The surface this antibody covered was mostly helical, with protruding arginines, a hydrophobic patch and neighboring loops. It belonged to the PTS EIIA type-2 domain of the multiphosphoryl transfer protein from Xanthomonas campestris pv. campestris. Every structure and binding change described here was predicted by computer, not observed in an experiment.

The target sequence was: APVTPDLVRLRATARDKDDAIAQAAQLLVAAGCVAPGYDASMRRREGLANTFLGHGLAIPHGVGEDRHLVRRDGIAVLQLPEGVEWNPGQTTRLVVGIAAQSDTHITLLRRLTRLIQDPAQLEALFTTDDPAVIVAALTGD

The starting antibody Fv was: VH: QITLKESGPTLVKPTQTLTLTCTFSGFSLNTLIMGLSWIRQPPGKALEWLASIIFFDYKSYNPSLKSRLTVTKDTSKNQVVLTMTNMDPVDTATYYCAREDLLGMTYWGQGTLVTVSS VL: DIQMTQSPSSLSTSVGDRVTITCRASQDNDNFVAWYQQKPGKAPKLLIYDNKKLASGVASRFSGSGSGTDFTFTISSLQPEDVATYFCQQYEGSPITFGQGTKLEIK

Predicted complex (target, then binder):
Amino acid sequence: APVTPDLVRLRATARDKDDAIAQAAQLLVAAGCVAPGYDASMRRREGLANTFLGHGLAIPHGVGEDRHLVRRDGIAVLQLPEGVEWNPGQTTRLVVGIAAQSDTHITLLRRLTRLIQDPAQLEALFTTDDPAVIVAALTGD
Amino acid sequence: QITLKESGPTLVKPTQTLTLTCTFSGFSLNTLIMGLSWIRQPPGKALEWLASIIFFDYKSYNPSLKSRLTVTKDTSKNQVVLTMTNMDPVDTATYYCAREDLLGMTYWGQGTLVTVSS
Amino acid sequence: DIQMTQSPSSLSTSVGDRVTITCRASQDNDNFVAWYQQKPGKAPKLLIYDNKKLASGVASRFSGSGSGTDFTFTISSLQPEDVATYFCQQYEGSPITFGQGTKLEIK
């Protein structure tokens, strides 16, 4: 499965957007999903058009040219109870970092779109102390 | 008001390359949640998805046609261009562009009939 | 790839009747199913998305139900303006696939 409990970091803090992206990339590296250097790819992609979805969510991912850095599909999740400013006036509370060799991220986007239509479920993800709750929401289980 | 319109040739000879342009207004493809899809429908037959641009710049293609299809966007002109190589009479269909907003294909162009004949 | 098998291929019923159209997915698609109405010479119109959610401006006589691999589209009381071909669609991921369609007519 592309998201597992070891890819979920609860109650994290980030200094800024770049730090949040770096932490998500570190989870992906540690789990063997990407080669080192994927964080730079994610920052480049963020610079083209930021990955804020609204509703406290951001979905950083690499540029298409760096797909060779992806060793297997993986989704890292960083829960930020204090939030981090993603853009002026826009705070991210859940960072969903994506490494995909296939169309996995399209399915994730479909599920995230469904999730943002359910504010109570989304708030549960922001506040849970159980990584399985986040895994279930993102995998459709 | 959201609109989409397909333009390009209506008659193409076998082996030629088809180029269709979707010109849209009322929304932007500079976001993650707004995308554009190309769908075709042979006369009297089912809809067939061809390609999408979603997730800002992610392109996906029908795997049975992938080697023949290219989709590109020009956000400054609000246009998406579909190119399909090596046209054959079986490719005769009405070609549609549609806005995909991750909840479905919510707005469609009127479609353009493309006839491929020798 | 997820295939959608739609039935029946055609259906003729009376105004006021309940209409039921089904789609079976070749595998579970997490209920990412949409239903479209297409009148002759026109582009499809989205009626139902996310299996059960009514698109904006769509009459409440239209509904979707089901789960897993079995999905149902219902018109609770057929109206004359509902004569059309109806298509199901799965869109969990790529590729996006449509059912073959159901042509609905009034007796």
């Amino acid at each position: 499965a592309p998201v597992t409990p070891d890819l979920v970091r609860l109650r994290a803090t980030a200094r800024d957007k770049d730090d949040a992206i770096a932490q998500a990339a570190q989870l992906l590296v540690a789990a063997g999903c990407v080669a080192p250097g994927y964080d730079a790819s994610m920052r480049r992609r963020e610079g083209l058009a930021n990955t804020f979805l609204g509703h406290g969510l951001a979905i950083p991912h690499g540029v298409g040219e760096d797909r060779h850095l992806v060793r297997r599909d993986g989704i890292a999740v960083l829960q930020l109870p204090e939030g981090v400013e993603w853009n002026p006036g826009q705070t991210t509370r859940l960072v969903v970092g994506i490494a995909a060799q296939s169309d996995t991220h399209i399915t994730l986007l479909r599920r995230l779109t469904r999730l943002i239509q359910d504010p109570a479920q989304l708030e549960a993800l922001f506040t849970t102390d159980d990584p399985a709750v986040i895994v279930a929401a993102l995998t459709g289980d | 008001q959201i609109t989409l319109k397909e333009s390009g040739p209506t008659l193409v000879k076998p082996t030629q390359t088809l180029t269709l342009t979707c010109t849209f207004s009322g929304f932007s493809l500079n976001t993650l949640i707004m995308g554009l899809s190309w769908i075709r429908q042979p006369p009297g037959k089912a809809l067939e998805w061809l390609a999408s641009i979603i997730f800002f710049d992610y392109k996906s293609y029908n795997p049975s046609l992938k080697s023949r299809l290219t989709v590109t966007k020009d956000t400054s002109k609000n246009q998406v261009v579909l190119t399909m190589t090596n046209m054959d009479p079986v490719d005769t269909a009405t070609y549609y562009c549609a806005r995909e907003d991750l909840l479905g294909m919510t707005y469609w162009g009127q479609g353009t009939l493309v006839t491929v004949s020798s | 790839d997820i295939q959608m098998t739609q039935s029946p291929s055609s259906l003729s019923t009376s105004v006021g009747d309940r209409v039921t159209i089904t789609c079976r997915a070749s595998q579970d698609n997490d209920n990412f199913v949409a239903w479209y109405q297409q009148k002759p010479g026109k582009a499809p119109k989205l009626l139902i998305y996310d299996n059960k959610k009514l698109a904006s401006g769509v009459a409440s006589r239209f509904s979707g139900s089901g789960s897993g691999t079995d999905f149902t589209f219902t018109i609770s009381s057929l109206q004359p303006e509902d004569v059309a071909t109806y298509f199901c669609q799965q869109y969990e991921g790529s590729p996006i696939t449509f059912g073959q369609g159901t042509k609905l007519e009034i007796k």

HC and LC mark the antibody's heavy and light chains, numbered sequentially along each, and residues without a chain label belong to the target. The starting design served as the first lead, and each round was built on the current lead.

In the first round, LC phenylalanine 32 went to tyrosine and LC glutamate 92 to aspartate. The phenylalanine had rested against Arg110, Arg111 and Arg114, while the glutamate had made a salt bridge with Arg111 and a backbone hydrogen bond with Thr107. Predicted affinity was far lower, and the pair was dropped. The tyrosine hydrogen-bonded to the target backbone, but the aspartate lost both of the glutamate's bonds. It may have been too short, although the two effects were not separated.

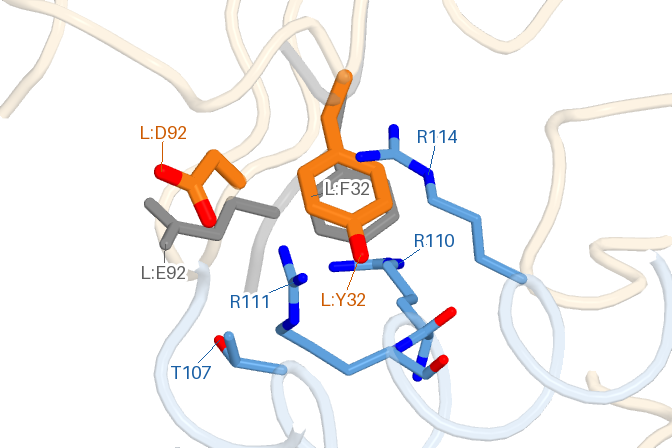
LC phenylalanine 32 to tyrosine and LC glutamate 92 to aspartate near Thr107, Arg110, Arg111 and Arg114, with old side chains gray, new ones orange and target residues blue. Dashes in these pictures mark polar contacts in a single prediction; some don't hold up in repeat predictions, and the text doesn't count them.

Next came HC leucine 102 to phenylalanine and LC glutamate 92 to tyrosine. The leucine had touched Leu109 and Thr113, and the glutamate Thr107 and Arg111. Predicted binding hardly moved, so the lead stood. The phenylalanine lay against Thr113, Ile116 and Gln117, while the tyrosine leaned on Thr107 and hydrogen-bonded to Arg111. These contacts perhaps offset the missing salt bridge.

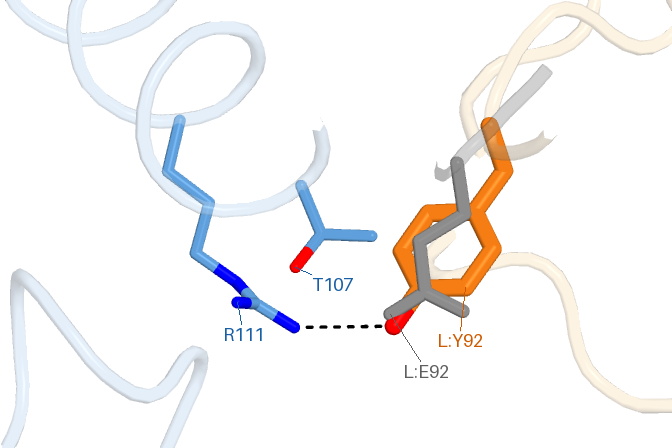
LC glutamate 92 to tyrosine, beside Thr107 and Arg111.

Round three changed LC aspartate 50, a salt-bridge partner of Arg114, to glutamate. This was expected to reduce affinity and was set aside. The longer acid kept the bridge and added a hydrogen bond to Gln117, but HC Phe55 lost hold of Ile59, His61 and His105. The extra length may have shifted the fit elsewhere.

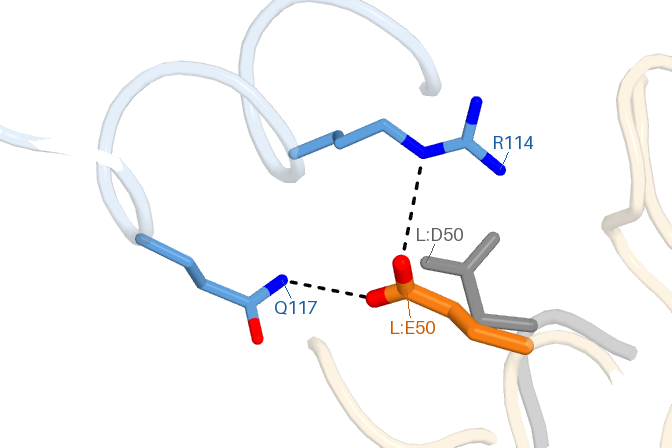
LC aspartate 50 to glutamate, with Arg114 and Gln117.

Round four took HC phenylalanine 56 to aspartate. The ring had lain against Arg45, Leu48 and Ala49. The predicted effect was slightly positive, and this became the current lead. The aspartate formed a salt bridge with Arg67, hydrogen-bonded to His105 and touched His61. An acid plausibly suited these polar neighbors, though HC Leu32 lost its packing as the binder shifted.

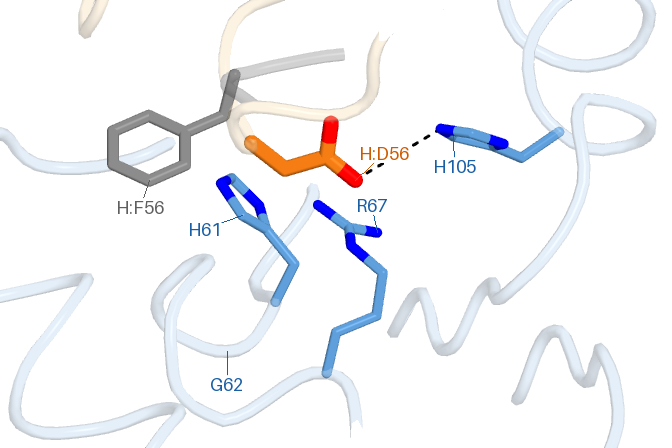
HC phenylalanine 56 to aspartate near His61, Arg67 and His105, with the old binder laid onto the new pose.

HC isoleucine 33 to leucine was then paired with HC glutamate 100 to aspartate. The old residues had touched Leu53 and bridged to Arg110, respectively. Predicted affinity was slightly higher, and both were carried forward. The leucine extended its reach to Leu109 and Thr113, the shorter acid kept its bridge, and HC Leu32 regained Thr51 and Leu53. Fuller hydrophobic coverage was a possible reason, but neither replacement was tested alone.

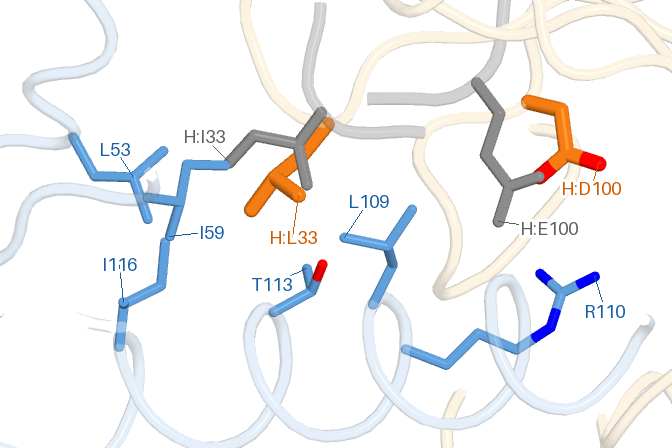
HC isoleucine 33 to leucine and HC glutamate 100 to aspartate, among Leu53, Leu109, Arg110 and Thr113.

Round six combined HC aspartate 57 to tyrosine with LC lysine 53 to histidine. The aspartate had grazed Arg67, and the lysine had hydrogen-bonded to Gln117. The predicted effect was neutral, and neither was kept. The tyrosine stayed peripheral and the histidine made no lasting contact, suggesting that the Gln117 bond mattered little.

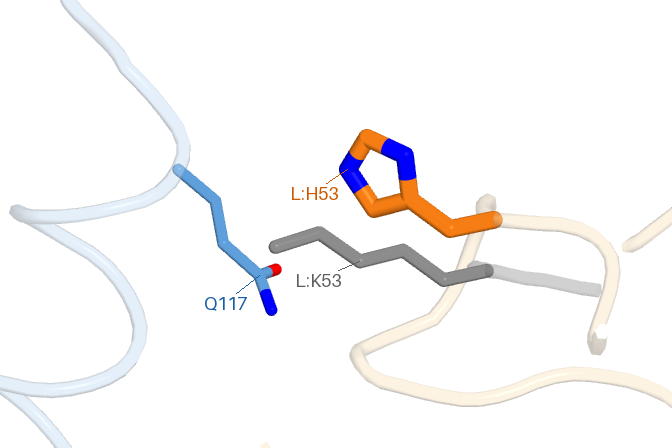
LC lysine 53 to histidine, near Gln117.

LC phenylalanine 32 to tyrosine then returned alone, at the ring lying against Arg110, Arg111 and Arg114. Predicted affinity was essentially unchanged, and phenylalanine stayed. Tyrosine covered the same arginines. This pointed to LC Asp92 as the likelier problem in round one, although the lead had changed since.

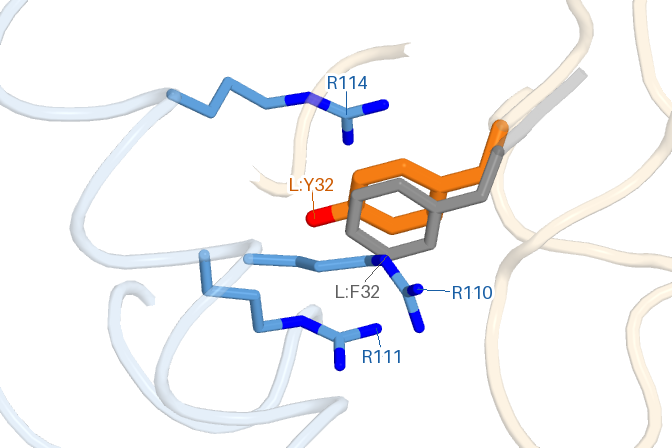
LC phenylalanine 32 to tyrosine, with Arg110, Arg111 and Arg114.

In round eight, LC serine 94, which only brushed Asp103, went to arginine. By the model, the variant was about as likely to bind, and the lead held. Arginine made a salt bridge with Asp103, but the bridge between HC Asp100 and Arg110 disappeared, so gains and losses may have balanced.

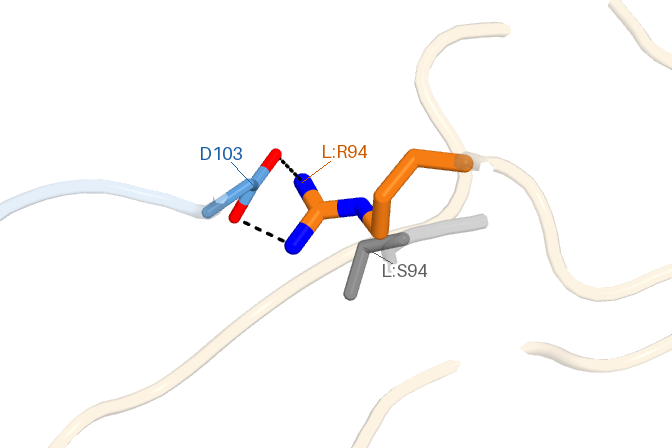
LC serine 94 to arginine, beside Asp103.

Round nine changed HC leucine 33 to valine and LC isoleucine 96 to aspartate. The leucine had covered Leu53, Leu109 and Thr113, while the isoleucine had scarcely reached Arg110. No real change in binding was predicted, and neither was retained. Valine lost Leu109 and aspartate bridged to Arg110, possibly an even trade of packing for charge pairing.

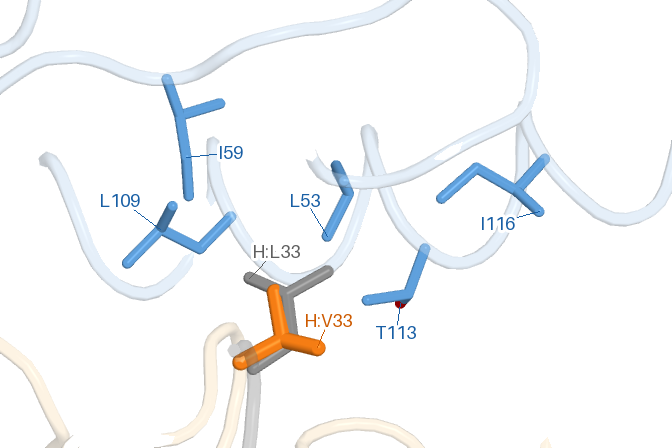
HC leucine 33 to valine, near Leu53, Leu109 and Thr113.

Then LC phenylalanine 32 went to aspartate, putting an acid where the ring had met Arg110, Arg111 and Arg114. The predicted effect was probably negative, so the ring remained. Aspartate formed a salt bridge with Arg114 but gave up the packing. Arginines offer flat faces and long stems as well as charge, and an aromatic ring seemed to use these better.

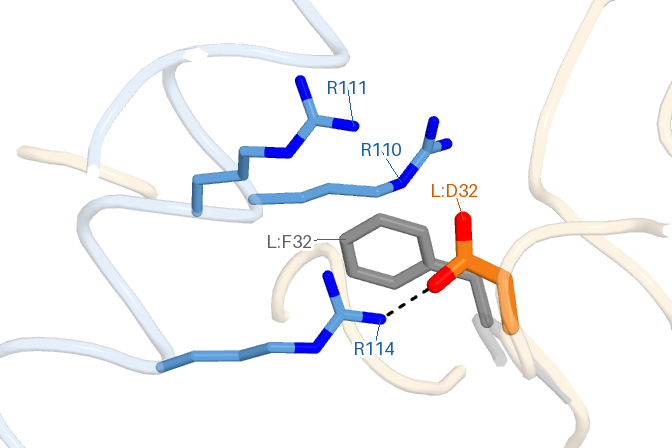
LC phenylalanine 32 to aspartate, among Arg110, Arg111 and Arg114.

Round eleven brought HC phenylalanine 55 to glycine and HC aspartate 101 to asparagine. The ring had sat on Ile59 and Leu109, and the aspartate had skimmed Thr113. The pair was predicted to boost binding slightly and entered the current lead. Neither new residue made firm contact, but HC Asp56 gained a salt bridge with Arg45 and exchanged its His105 hydrogen bond for one to His61. Glycine may have let the loop resettle, though the asparagine could also have contributed.

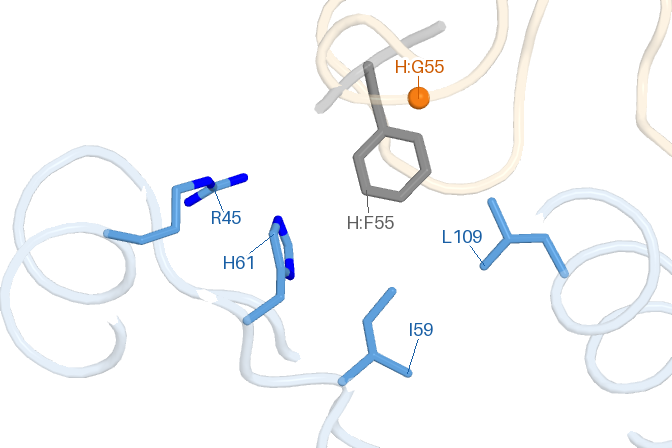
HC phenylalanine 55 to glycine, with Arg45, Ile59, His61 and Leu109.

HC serine 60 to glycine came next, with LC tyrosine 91 to phenylalanine. The serine had hydrogen-bonded to Asp103, and the tyrosine had met Arg110 through packing and a backbone hydrogen bond. Predicted affinity stayed level, and the lead was unchanged. Glycine lost the Asp103 bond, while phenylalanine preserved the Arg110 contacts. Either both replacements were harmless or their effects cancelled.

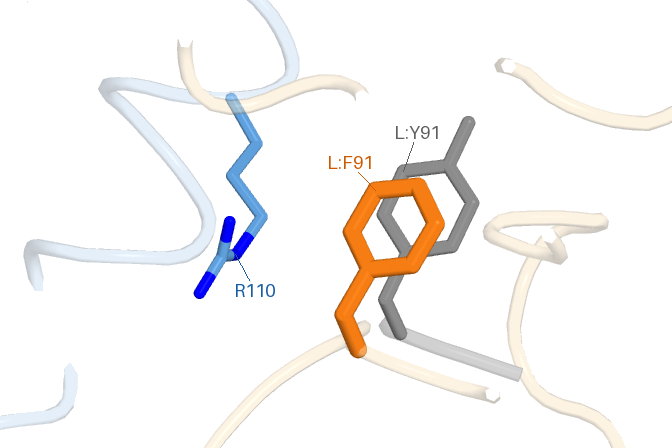
LC tyrosine 91 to phenylalanine, beside Arg110.

Round thirteen took HC aspartate 56 to leucine and HC tyrosine 58 to asparagine. The acid had bonded with Arg45 and His61, and the ring had rested on His105 and Ile106. By the model, this design was less likely to bind, and it was discarded. Leucine merely grazed Arg45 and Ala49, and asparagine touched Thr104 instead. Lost charge pairing, lost aromatic packing or both could have been responsible.

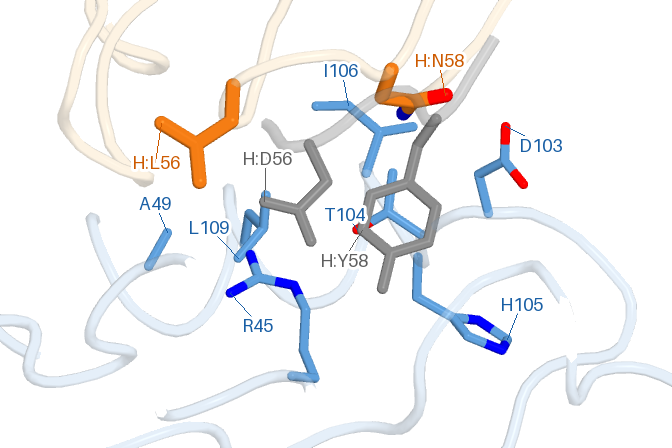
HC aspartate 56 to leucine and HC tyrosine 58 to asparagine, near Arg45, Ala49, Thr104, His105 and Ile106.

The following round joined HC leucine 33 to valine with HC aspartate 100 to glutamate. The leucine had contacted Leu53 and Leu109, and the aspartate had bridged to Arg110. The pair was predicted to diminish binding and was left behind. Glutamate kept the bridge, but valine hardly reached the target. Poorer packing seemed the likelier cause, this time without round nine's added acid to compensate.

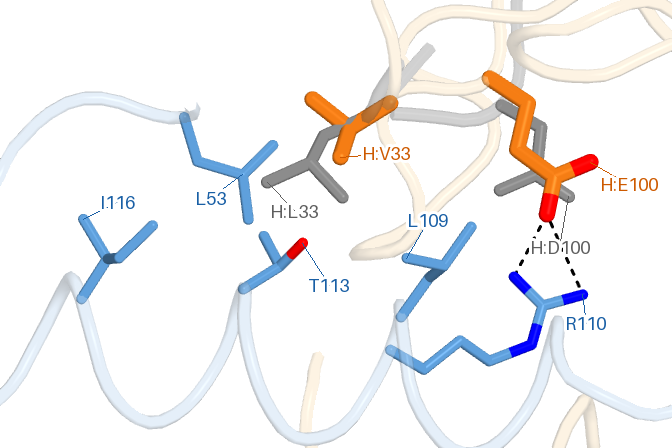
HC leucine 33 to valine and HC aspartate 100 to glutamate, with Leu53, Leu109, Arg110 and Thr113.

In round fifteen, HC tyrosine 58, lying on His105 and Ile106, went to phenylalanine. Expected affinity was much the same, and tyrosine stayed. Phenylalanine held those contacts and also touched His61, suggesting that the ring mattered more than its hydroxyl.

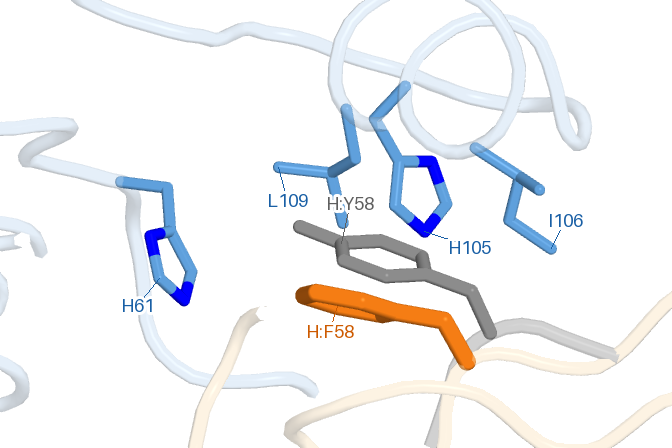
HC tyrosine 58 to phenylalanine, near His61, His105 and Ile106.

Round sixteen tried HC leucine 33 to tryptophan and HC serine 60 to isoleucine. The leucine had touched Leu53 and Leu109, and the serine had bonded to Asp103. The predicted effect was negligible, and neither was adopted. Tryptophan moved over to Thr113 and Ile116, while isoleucine lay against Ser102, Asp103 and Ile106. The added bulk apparently just exchanged one set of contacts for another.

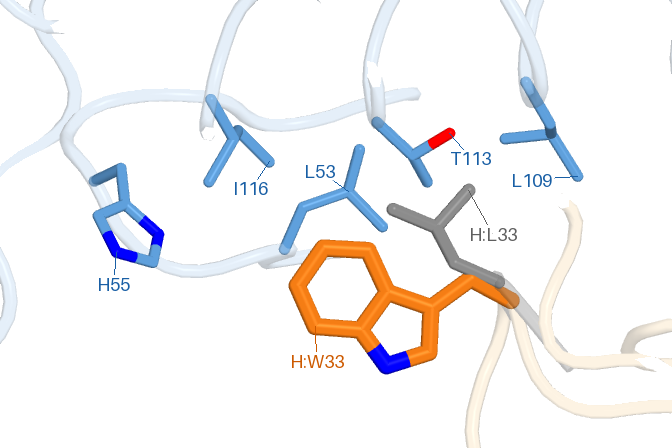
HC leucine 33 to tryptophan, among Leu53, Leu109, Thr113 and Ile116.

LC tyrosine 91 to phenylalanine was then tested alone, where tyrosine had packed against Arg110 and shared a backbone hydrogen bond with it. The replacement was expected to enhance affinity, and it joined the current lead. Phenylalanine kept the packing without that bond, while backbone hydrogen bonds appeared between HC Leu102 and Arg110 and between HC Lys59 and Ser102. The local contacts did not explain the gain, though the chains may have settled better. In hindsight, losing HC Ser60 perhaps masked this benefit in round twelve.

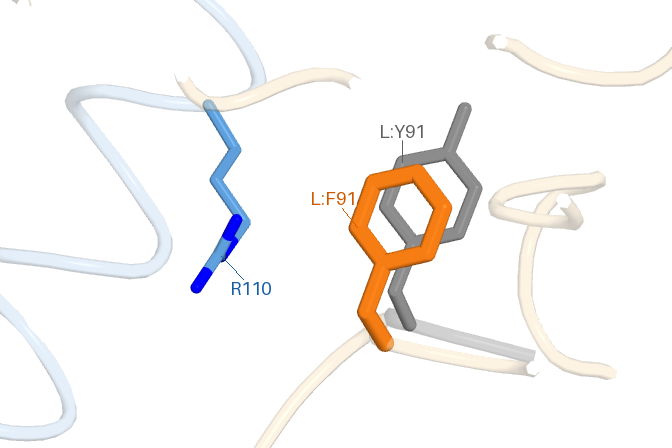
LC tyrosine 91 to phenylalanine, next to Arg110.

Round eighteen changed LC glutamate 92, with its Arg111 salt bridge and Thr107 backbone bond, to histidine. Predicted affinity was lower, and glutamate remained. Histidine made only a hydrogen bond to Arg111. Unlike the earlier tyrosine, it offered no packing on Thr107, which may have left the lost bonds uncompensated.

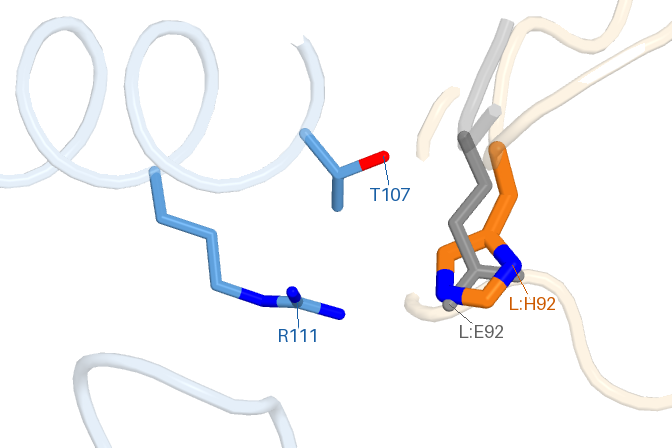
LC glutamate 92 to histidine, with Thr107 and Arg111.

In round nineteen, LC serine 94, still only brushing Asp103, went to tyrosine. The predicted effect was negative, and serine stayed. The ring pressed against Asp103 and Ile106 and hydrogen-bonded to Arg110, but HC Tyr58 lost His61 and Ser102, and HC Lys59 lost its backbone bond. As with arginine here, new contacts seemed to come at the expense of others.

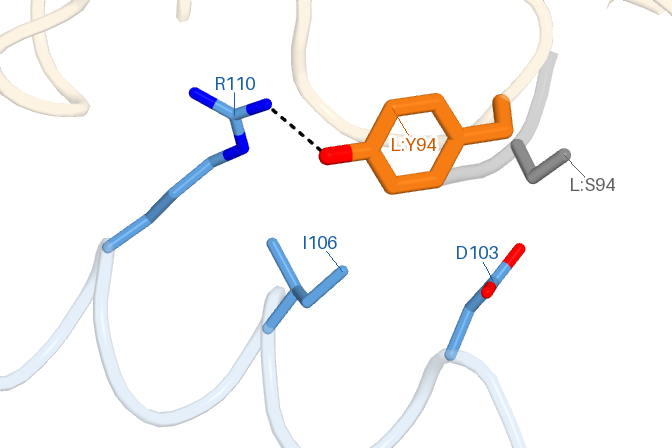
LC serine 94 to tyrosine, near Asp103, Ile106 and Arg110.

The best design overall was the lead from round seventeen, with far higher predicted affinity than the start. It carried HC isoleucine 33 to leucine, HC phenylalanine 55 to glycine, HC phenylalanine 56 to aspartate, HC glutamate 100 to aspartate, HC aspartate 101 to asparagine and LC tyrosine 91 to phenylalanine.

Its sequence was: VH: QITLKESGPTLVKPTQTLTLTCTFSGFSLNTLLMGLSWIRQPPGKALEWLASIIGDDYKSYNPSLKSRLTVTKDTSKNQVVLTMTNMDPVDTATYYCARDNLLGMTYWGQGTLVTVSS VL: DIQMTQSPSSLSTSVGDRVTITCRASQDNDNFVAWYQQKPGKAPKLLIYDNKKLASGVASRFSGSGSGTDFTFTISSLQPEDVATYFCQQFEGSPITFGQGTKLEIK

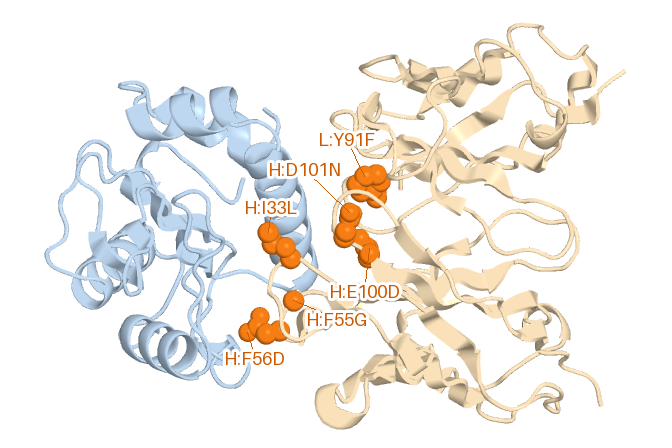
The whole final complex, with the target pale blue, the binder pale orange and side chains that differ from the start as orange spheres.

Taken together, the predictions favored meeting Arg110, Arg111 and Arg114 with both acids and rings. LC Asp30, LC Asp50, LC Glu92 and HC Asp100 supplied the charge, while phenylalanine or tyrosine at LC 32 and phenylalanine at LC 91 supplied packing. Leucines at HC 32, 33, 102 and 103 covered the patch around Leu53, Leu109 and Thr113. Toward Arg45, His61 and the start of the helix, the favored combination was glycine at HC 55, an acid at HC 56, a ring at HC 58 and probably serine at HC 60.

The predictions argued against lengthening the acid at LC 50, placing histidine at LC 92 or placing tyrosine at LC 94. Less certainly, they disfavored shorter side chains at LC 92 and HC 33, an acid at LC 32, and giving up the acid and ring at HC 56 and 58. An added salt bridge or hydrogen bond was often not enough to raise predicted affinity when contacts elsewhere gave way.